The starting design is an 83-residue helical minibinder that rests against its target, a DUF5625 domain-containing protein from Hydrogenophaga, mainly through its second and third helices and the loop between them.

Target sequence: MLTAPLRIPMPLDKAGHKIDVTFDVPPPPKVSHSTGYFLGLRVLFAPSDPDRKIATIDAHPVEVRVTLHRMQDGKEVPVKIWNRVDVAKGYEPSRFESFSLRDGIAISRGSFSEHSGAPPGTPDASTYVVVFGGPGEQGPGRYRLRLETLKDIPQLKGFKAFLAYERGPDR

Starting binder sequence: MFDEKDVKEFFEKLKEFREKVKKAKNIEEVIEDVIAFLIFRRRFMRKNGIKFTEKFHISAESLVKLVRDAKDEEEIFRVLMGE

Predicted structure:
Amino acid sequence: MLTAPLRIPMPLDKAGHKIDVTFDVPPPPKVSHSTGYFLGLRVLFAPSDPDRKIATIDAHPVEVRVTLHRMQDGKEVPVKIWNRVDVAKGYEPSRFESFSLRDGIAISRGSFSEHSGAPPGTPDASTYVVVFGGPGEQGPGRYRLRLETLKDIPQLKGFKAFLAYERGPDR
Amino acid sequence: MFDEKDVKEFFEKLKEFREKVKKAKNIEEVIEDVIAFLIFRRRFMRKNGIKFTEKFHISAESLVKLVRDAKDEEEIFRVLMGE
């Protein structure tokens, strides 16, 4: 049985790639200021050209259909995933609102740090993190994540990436 | 606070990029220029002490639209720097 945090290899360049995993979420740390779990990608980059890989994935966001369920009393109970969506009209200054996923569809959004968002004390793994969204803190238990890539992105061929389901950094 | 020489260079690069976008028929014609400009932007921000967070993320499609539709380079700069 897999246990969060998850790190699952995921090709980024082809539509129709599927991930279907059931996993346990452990109790939260006794002392934590994290807002809970996020779902995203950790994209590995070569030390000599990190800016090009970062710009390329920012220019070609990954689009997925995703659902999350909690196993509860022998049933799968849907868990809401939230993302921030730019709702600005035209070229107005960016304005973000948080929404539950529309039709289960999420797109990757750029990193909120070059530190990969790893927990304190974890070595920075030369990675760039992009975020689909997250359920936040839903408590310990057994969960099932289903994900499918929705479009071909040939510019991302050969990118080494992992689907991540991890606690965000402490606040 | 931005270094004045860095800002001047940013506007020069932005002007060059904007001209290429205006001449393009579609995004595919400028996707490499988009990538180059995004690399330049990240380096500009790093050099000037700006931590890149998710609020600065912009897709290629949104960047091209911003560059085409904005009144001038100052408006583009304000948007890209989160002002």
């Amino acid at each position: 049985m897999l246990t969060a945090p998850l790190r699952i290899p995921m090709p980024l360049d082809k539509a129709g790639h599927k991930i279907d995993v059931t996993f346990d979420v452990p109790p939260p740390p006794k002392v934590s200021h994290s807002t809970g779990y996020f779902l995203g990608l950790r994209v590995l980059f070569a030390p000599s050209d990190p800016d090009r890989k970062i710009a390329t994935i920012d220019a070609h966001p990954v689009e997925v259909r995703v659902t999350l369920h909690r196993m509860q009393d022998g049933k799968e109970v849907p868990v809401k995933i939230w993302n921030r969506v730019d709702v600005a009209k035209g070229y107005e200054p960016s304005r973000f609102e948080s929404f539950s996923l529309r039709d289960g569809i999420a797109i990757s959004r750029g990193s909120f740090s070059e530190h990969s968002g790893a927990p304190p004390g974890t070595p920075d793994a030369s990675t760039y993190v992009v975020v689909f969204g997250g359920p936040g803190e839903q408590g310990p238990g057994r969960y099932r994540l289903r994900l499918e890539t929705l479009k071909d992105i040939p510019q991302l061929k050969g990118f080494k990436a992992f689907l991540a389901y991890e606690r965000g950094p402490d606040r | 606070m931005f270094d004045e020489k860095d800002v001047k260079e940013f506007f020069e690069k932005l002007k060059e990029f904007r001209e290429k976008v205006k001449k393009a028929k579609n995004i595919e014609e400028v996707i490499e220029d988009v990538i180059a400009f995004l690399i330049f932007r990240r380096r500009f921000m790093r050099k000037n002490g700006i931590k890149f967070t998710e609020k600065f993320h912009i897709s290629a499609e949104s960047l091209v639209k911003l560059v085409r539709d904005a009144k001038d380079e100052e408006e583009i700069f304000r948007v890209l720097m989160g002002e």

All structures and effects on binding described here are computed, not measured.

On binder helix 2, Ile31, Ile35, Leu38, Ile39 and Arg42 cover a largely helical stretch of the target from Asp51 to His60. Binder Glu32 forms a salt bridge with target Arg52, while binder Arg43 and Arg46 pair with target Asp51. In the following loop, Glu54 pairs with target Arg84, and His57 hydrogen-bonds to the backbone of target Gly110. Further along the binder, Lys65 meets target Gly90, and Leu66, Asp69 and Glu75 gather around target Tyr91. Each step modifies the best design so far, called the parent, and substitutions always refer to binder residues.

The first step, Glu54Arg, is predicted to be tolerated without improving on the parent. The salt bridge to target Arg84 gives way to an arginine that lies against target Ser111, close to the like charges of Arg84 and Arg171. Repulsion might be expected, and the contacts do not explain why no cost appears.

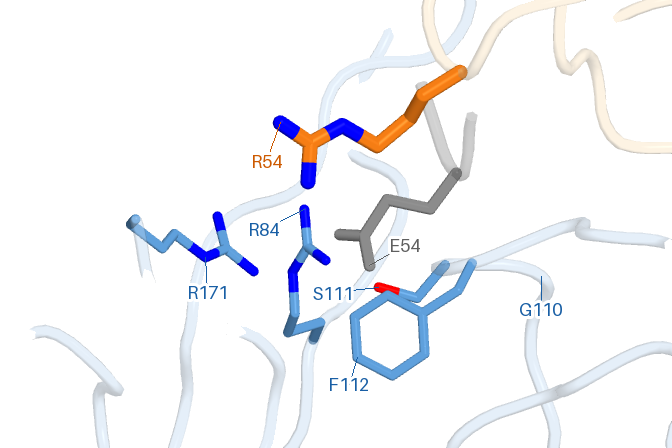
Glu54Arg near target Arg84, Ser111 and Arg171, with the old side chain in gray, the new one in orange and target residues in blue. Only one of the repeated predictions is pictured each time, with dashes for its possible hydrogen bonds; a bond that most other predictions lack is treated as absent in the text.

Gly82Arg leaves predicted binding about the same and is not kept. The glycine has no stable contact with the target, whereas the arginine hydrogen-bonds to target Ser94. Elsewhere, binder Lys65 loses touch with target Gly90.

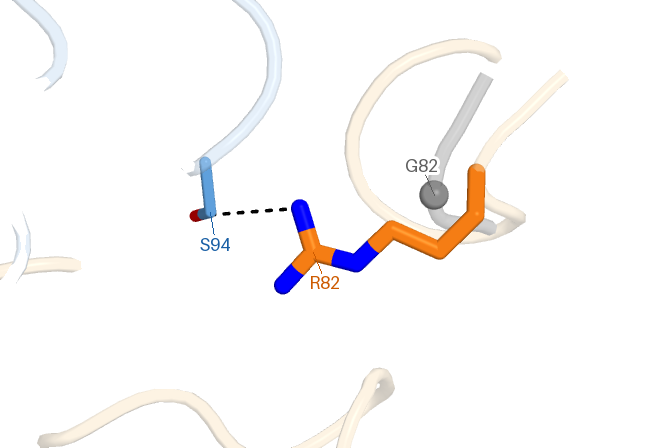
Gly82Arg with target Ser94.

Glu54Asp comes out level with the parent, which is retained. The shorter acid keeps the charge but loses the salt bridge, only grazing target Arg84, Phe96 and Ser111. Together with the arginine variant, this suggests that the bridge contributes little in the starting design.

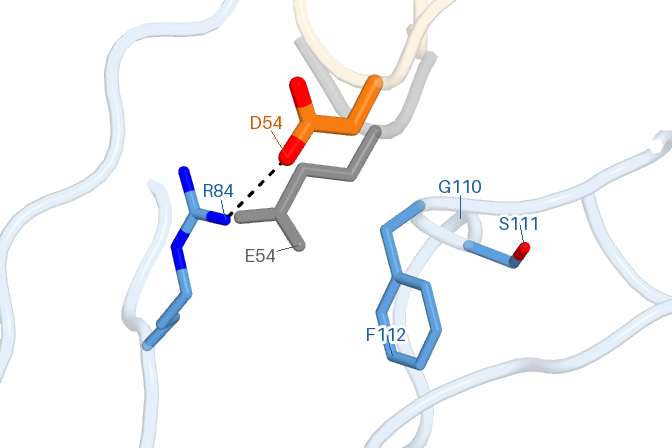
Glu54Asp beside target Arg84, Ser111 and Phe112.

The calculation is indifferent to Thr53Ser, and the parent stands. Threonine only brushes target Ser111, and serine makes no lasting contact, so the missing methyl group probably has little role. The contact between binder Lys65 and target Gly90 again disappears without evident cost.

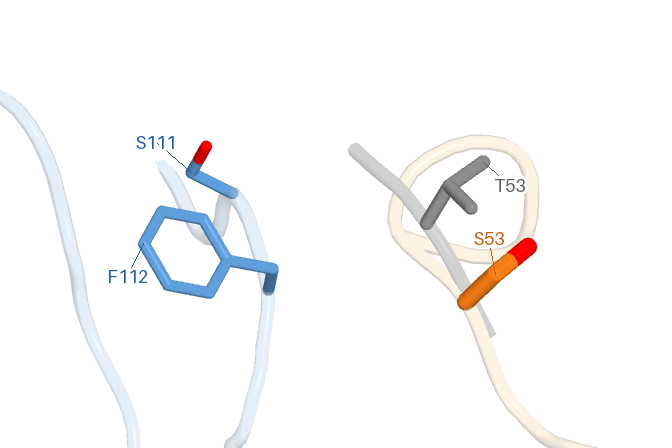
Thr53Ser next to target Ser111 and Phe112.

Leu38Met is predicted to improve binding and gives a new parent. At this helix 2 position, leucine contacts target Ala55, while methionine reaches both Ala55 and Asp58. The longer, unbranched side chain probably follows the surface of the target helix more closely. The gain comes even though binder Lys65 parts from target Gly90.

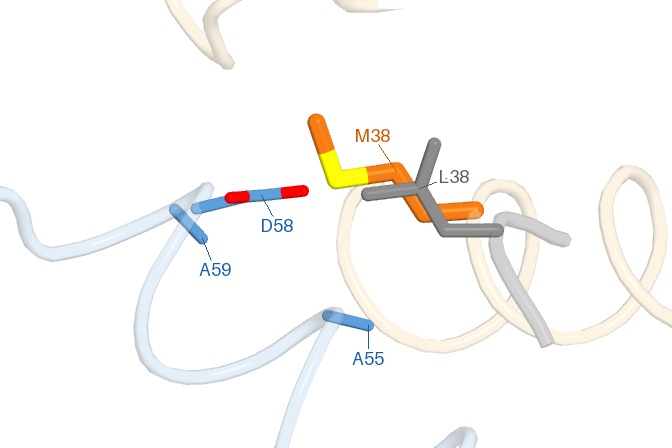
Leu38Met against target Ala55, Asp58 and Ala59.

His57Asp is disfavored by the calculation and is dropped. The loop histidine lies against target Arg109 and Gly110 and hydrogen-bonds to the Gly110 backbone. Aspartate instead touches target Phe96 and bonds to Ser111 and, through its backbone, Ser94. Other contacts shift too: binder Ile31 leaves target His60, while binder Ile39 and Lys65 pick up target Ala55 and Gly90, respectively. The new interactions apparently cannot replace a ring resting on the target loop.

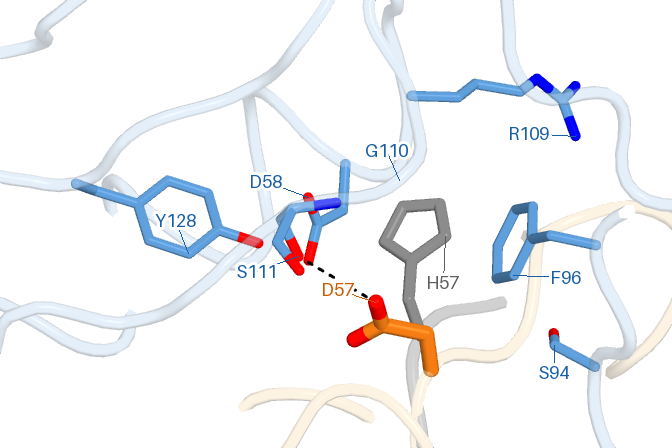
His57Asp among target Ser94, Phe96, Arg109, Gly110 and Ser111.

Arg46Lys comes out behind in the prediction, so arginine stays. The salt bridge from this helix 2 position to target Asp51 is lost, and lysine finds no steady partner. Positive charge alone seems insufficient, perhaps because the bridge needs the reach and broad guanidinium group of arginine.

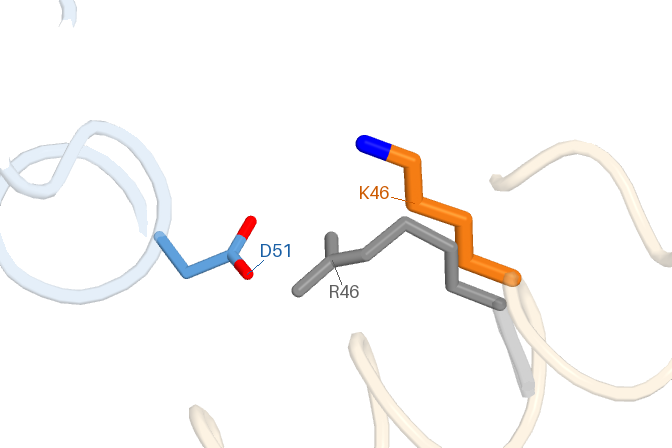
Arg46Lys opposite target Asp51.

Glu32Ala is predicted to be severely damaging and is rejected. In the current parent, this helix 2 glutamate makes only marginal contact with target Arg52, yet with alanine the binder can no longer be placed reliably on the target. Longer-range attraction to Arg52 may matter, but so light a contact does not account for the size of the effect.

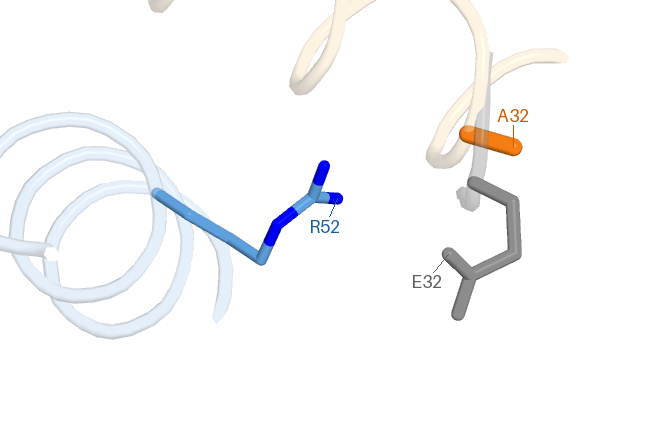
Glu32Ala with target Arg52.

His57Tyr + Ala60Val is favored by the calculation, and both substitutions are carried forward. Tyrosine gives up the hydrogen bond to target Gly110, but still lies against Arg109 and Gly110 and extends to Asp58. On helix 3, valine contacts target Ala59 as alanine does, and binder Glu54 gains a main-chain hydrogen bond with target Ser111. The larger side chains may fill the interface better, although their contributions cannot be separated.

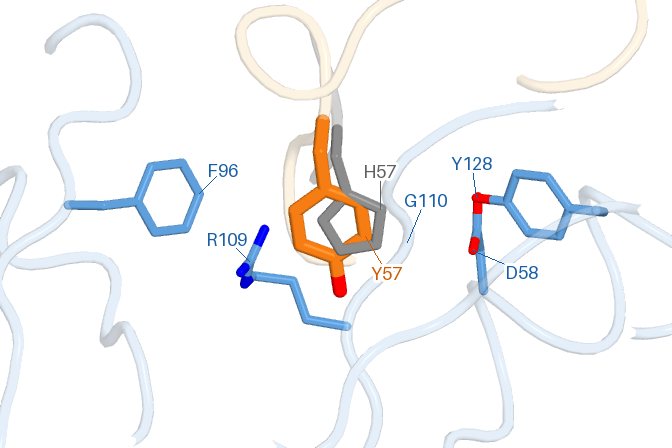
His57Tyr alongside target Asp58, Arg109 and Gly110.

Ala70Gly makes no appreciable difference to the prediction and is not adopted. Either residue at this loop position only skims target Tyr91, so there appears to be little packing to lose.

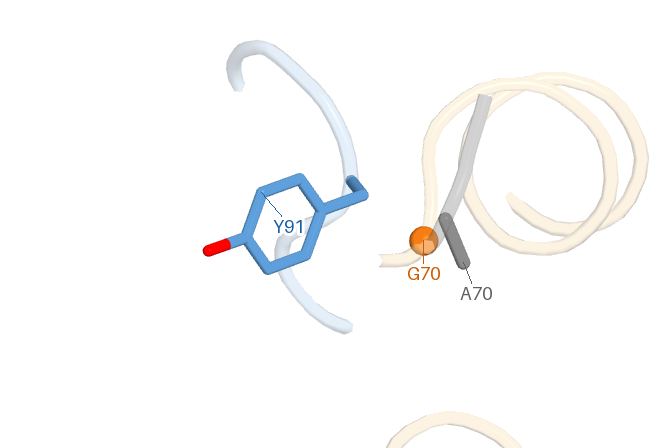
Ala70Gly near target Tyr91.

Arg42Asp is predicted to impair binding greatly and is discarded. In the parent, this helix 2 arginine rests on target Ile54, forms a salt bridge with Asp58 and hydrogen-bonds to Tyr128. The variant yields no dependable binding arrangement. Aspartate is probably too short for those contacts, and it would bring negative charge toward an already acidic surface.

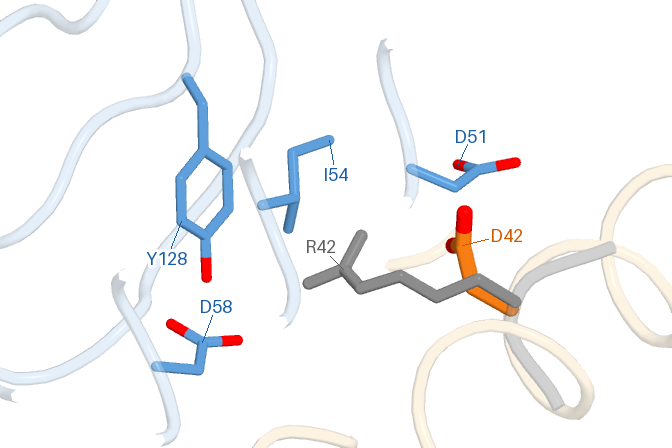
Arg42Asp, superimposed on the parent's pose, with target Asp51, Ile54, Asp58 and Tyr128.

Ser62Lys is predicted to be advantageous and becomes part of the parent. Serine at this helix 3 position has no persistent target contact. Lysine reaches across to form a salt bridge with target Asp86, lie along Tyr91, and hydrogen-bond to Ser94 and the backbone of Glu92. Its chemistry seems well matched to the site, offering a hydrocarbon stem to the aromatic ring and a charged tip to the nearby oxygen atoms.

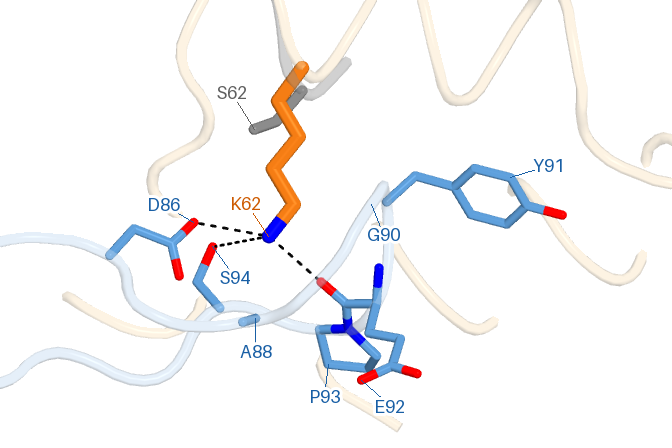
Ser62Lys among target Asp86, Tyr91, Glu92 and Ser94.

With Ala36Asp + Gly82Arg, the prediction is essentially unchanged, and neither substitution is retained. Neither original residue engages the target steadily. The aspartate on helix 2 adds a salt bridge to target Arg52, while the arginine lightly touches target Pro93. An added ion pair need not help, possibly because both charges must give up favorable interactions with water.

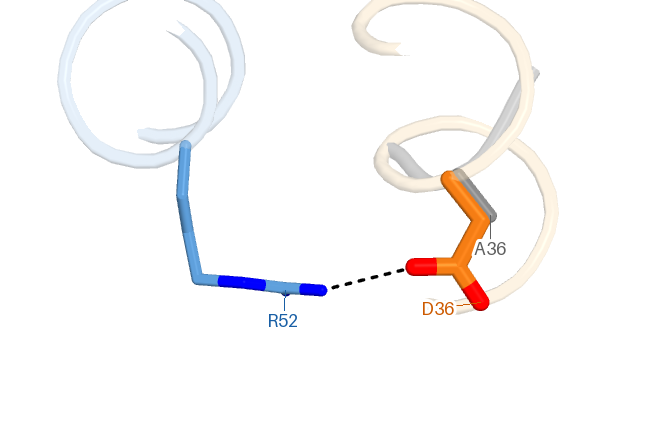
Ala36Asp opposite target Arg52.

Arg46Glu + Leu66Lys falls far behind in the prediction and is set aside. In the parent, Arg46 pairs with target Asp51 and Leu66 lies against target Tyr91, whereas the variant's position on the target is too uncertain to assign contacts. Charge reversal beside Asp51 is a plausible cause, since even lysine at position 46 is disfavored, but losing the hydrophobic leucine could also contribute.

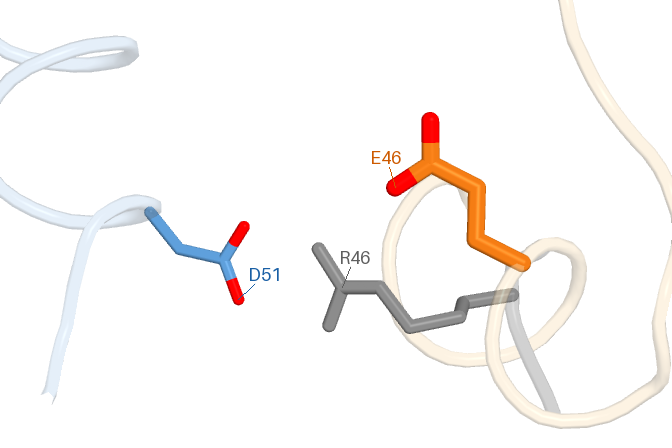
Arg46Glu, overlaid on the parent's pose, with target Asp51.

The calculation strongly disfavors Glu54Lys + Ala70Val, leaving the parent in place. Glu54 by now forms salt bridges with target Arg84 and Arg109 and contacts Phe96 and Phe112, of which lysine keeps only Phe112. Position 70 touches target Tyr91 as either alanine or valine, but binder Lys62 and Asp69 lose that ring, and binder Arg42 loses its bridge to target Asp58. Because Glu54Arg is tolerated in the starting design, charge reversal is not a sufficient explanation. The glutamate may matter more in this parent, or valine may disturb the packing around Tyr91.

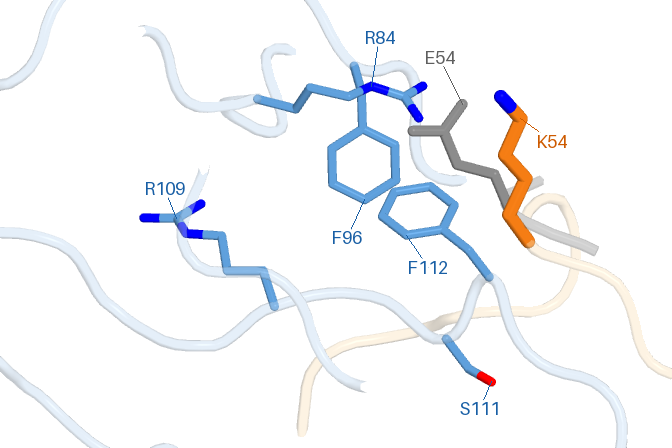
Glu54Lys amid target Arg84, Phe96, Arg109 and Phe112.

Ile39Val is predicted to be tolerated, with no gain to carry forward. Valine preserves the contacts from helix 2 to target Asp51 and Arg52, suggesting that the extra carbon of isoleucine is dispensable.

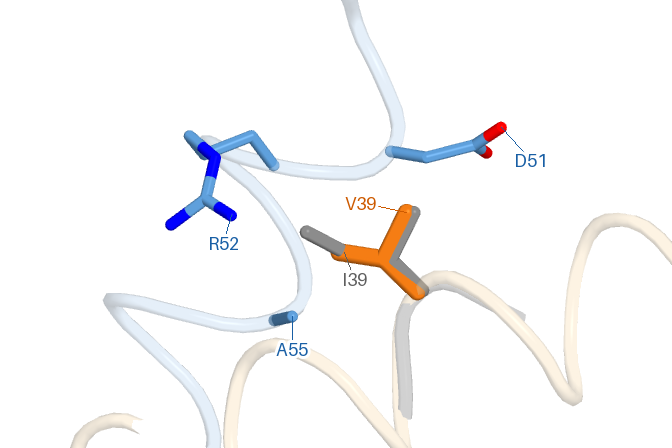
Ile39Val against target Asp51, Arg52 and Ala55.

Asp69Glu + Gly82Arg is neutral in the calculation, so the parent remains. The longer acid on helix 3 maintains contact with target Tyr91. Arginine, unlike glycine, rests on target Pro93 and hydrogen-bonds to the Ser94 backbone. No variant containing Gly82Arg comes out ahead, which suggests that contacts from this end of the binder add little.

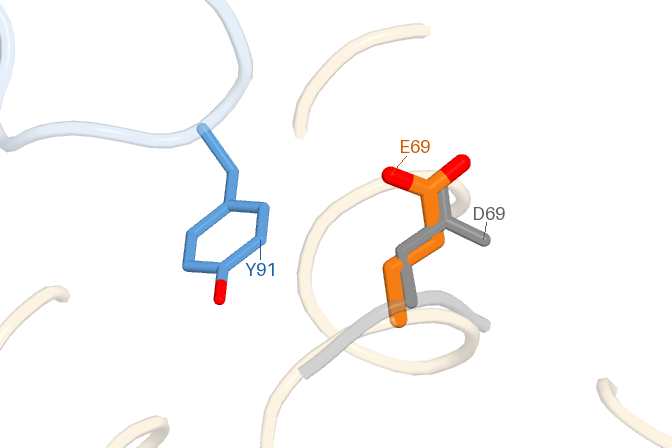
Asp69Glu beside target Tyr91.

Met38Lys is predicted to impair binding and is not kept. Methionine sits against target Ala55 and Asp58, whereas lysine scarcely reaches either and forms no salt bridge with the aspartate. As both leucine and methionine pack here, the site seems to suit a nonpolar side chain better than a charged one.

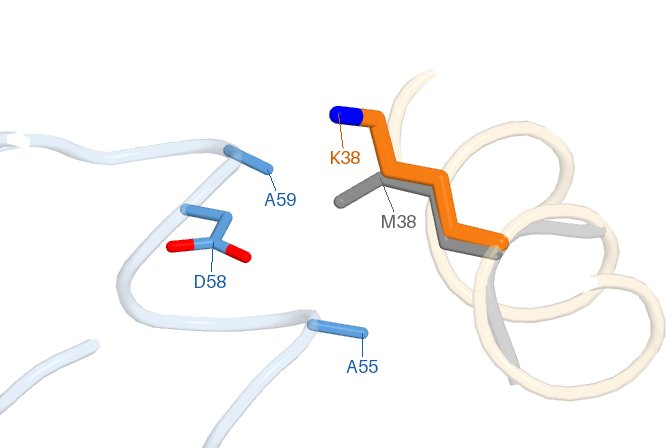
Met38Lys facing target Ala55, Asp58 and Ala59.

The best design overall carries Leu38Met + His57Tyr + Ala60Val + Ser62Lys. It comes out far ahead of the starting design in the prediction, and its interface is modelled with confidence.

Final binder sequence: MFDEKDVKEFFEKLKEFREKVKKAKNIEEVIEDVIAFMIFRRRFMRKNGIKFTEKFYISVEKLVKLVRDAKDEEEIFRVLMGE

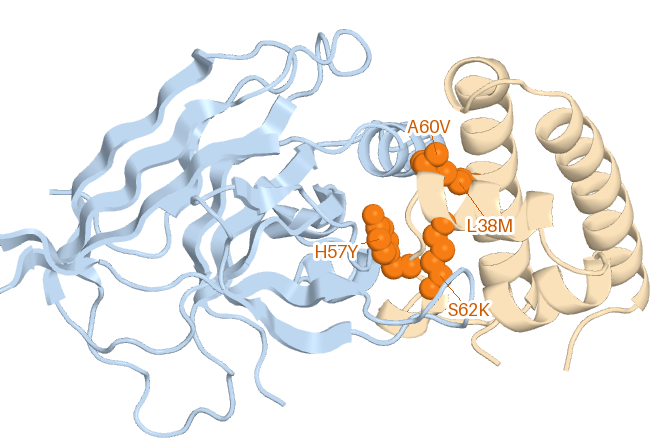
The whole final complex, with the target in pale blue, the binder in pale orange and side chains that differ from the start as orange spheres.

Against the target's helical stretch, the predictions favor nonpolar packing bordered by complementary charges. Methionine is preferred at binder position 38, and either isoleucine or valine serves at 39. Arginines at 42, 43 and 46 meet the acidic surface formed by target Asp49, Asp51 and Asp58, and binder Glu32 is best retained despite its modest contact. Toward target Arg109 and Gly110, the calculation favors an aromatic ring at 57, with tyrosine tested only together with valine at 60, while binder Glu54 pairs with target Arg84 and Arg109. Around target Tyr91, it favors a lysine at 62 that reaches target Asp86, with binder Leu66 and its neighbors against the ring.

The predictions argue against aspartate at 42 or 57, lysine at 38 or 46, and alanine at 32, as well as the combinations Arg46Glu + Leu66Lys and Glu54Lys + Ala70Val. Extra polar contacts from positions 36 and 82 bring no predicted benefit in the variants examined.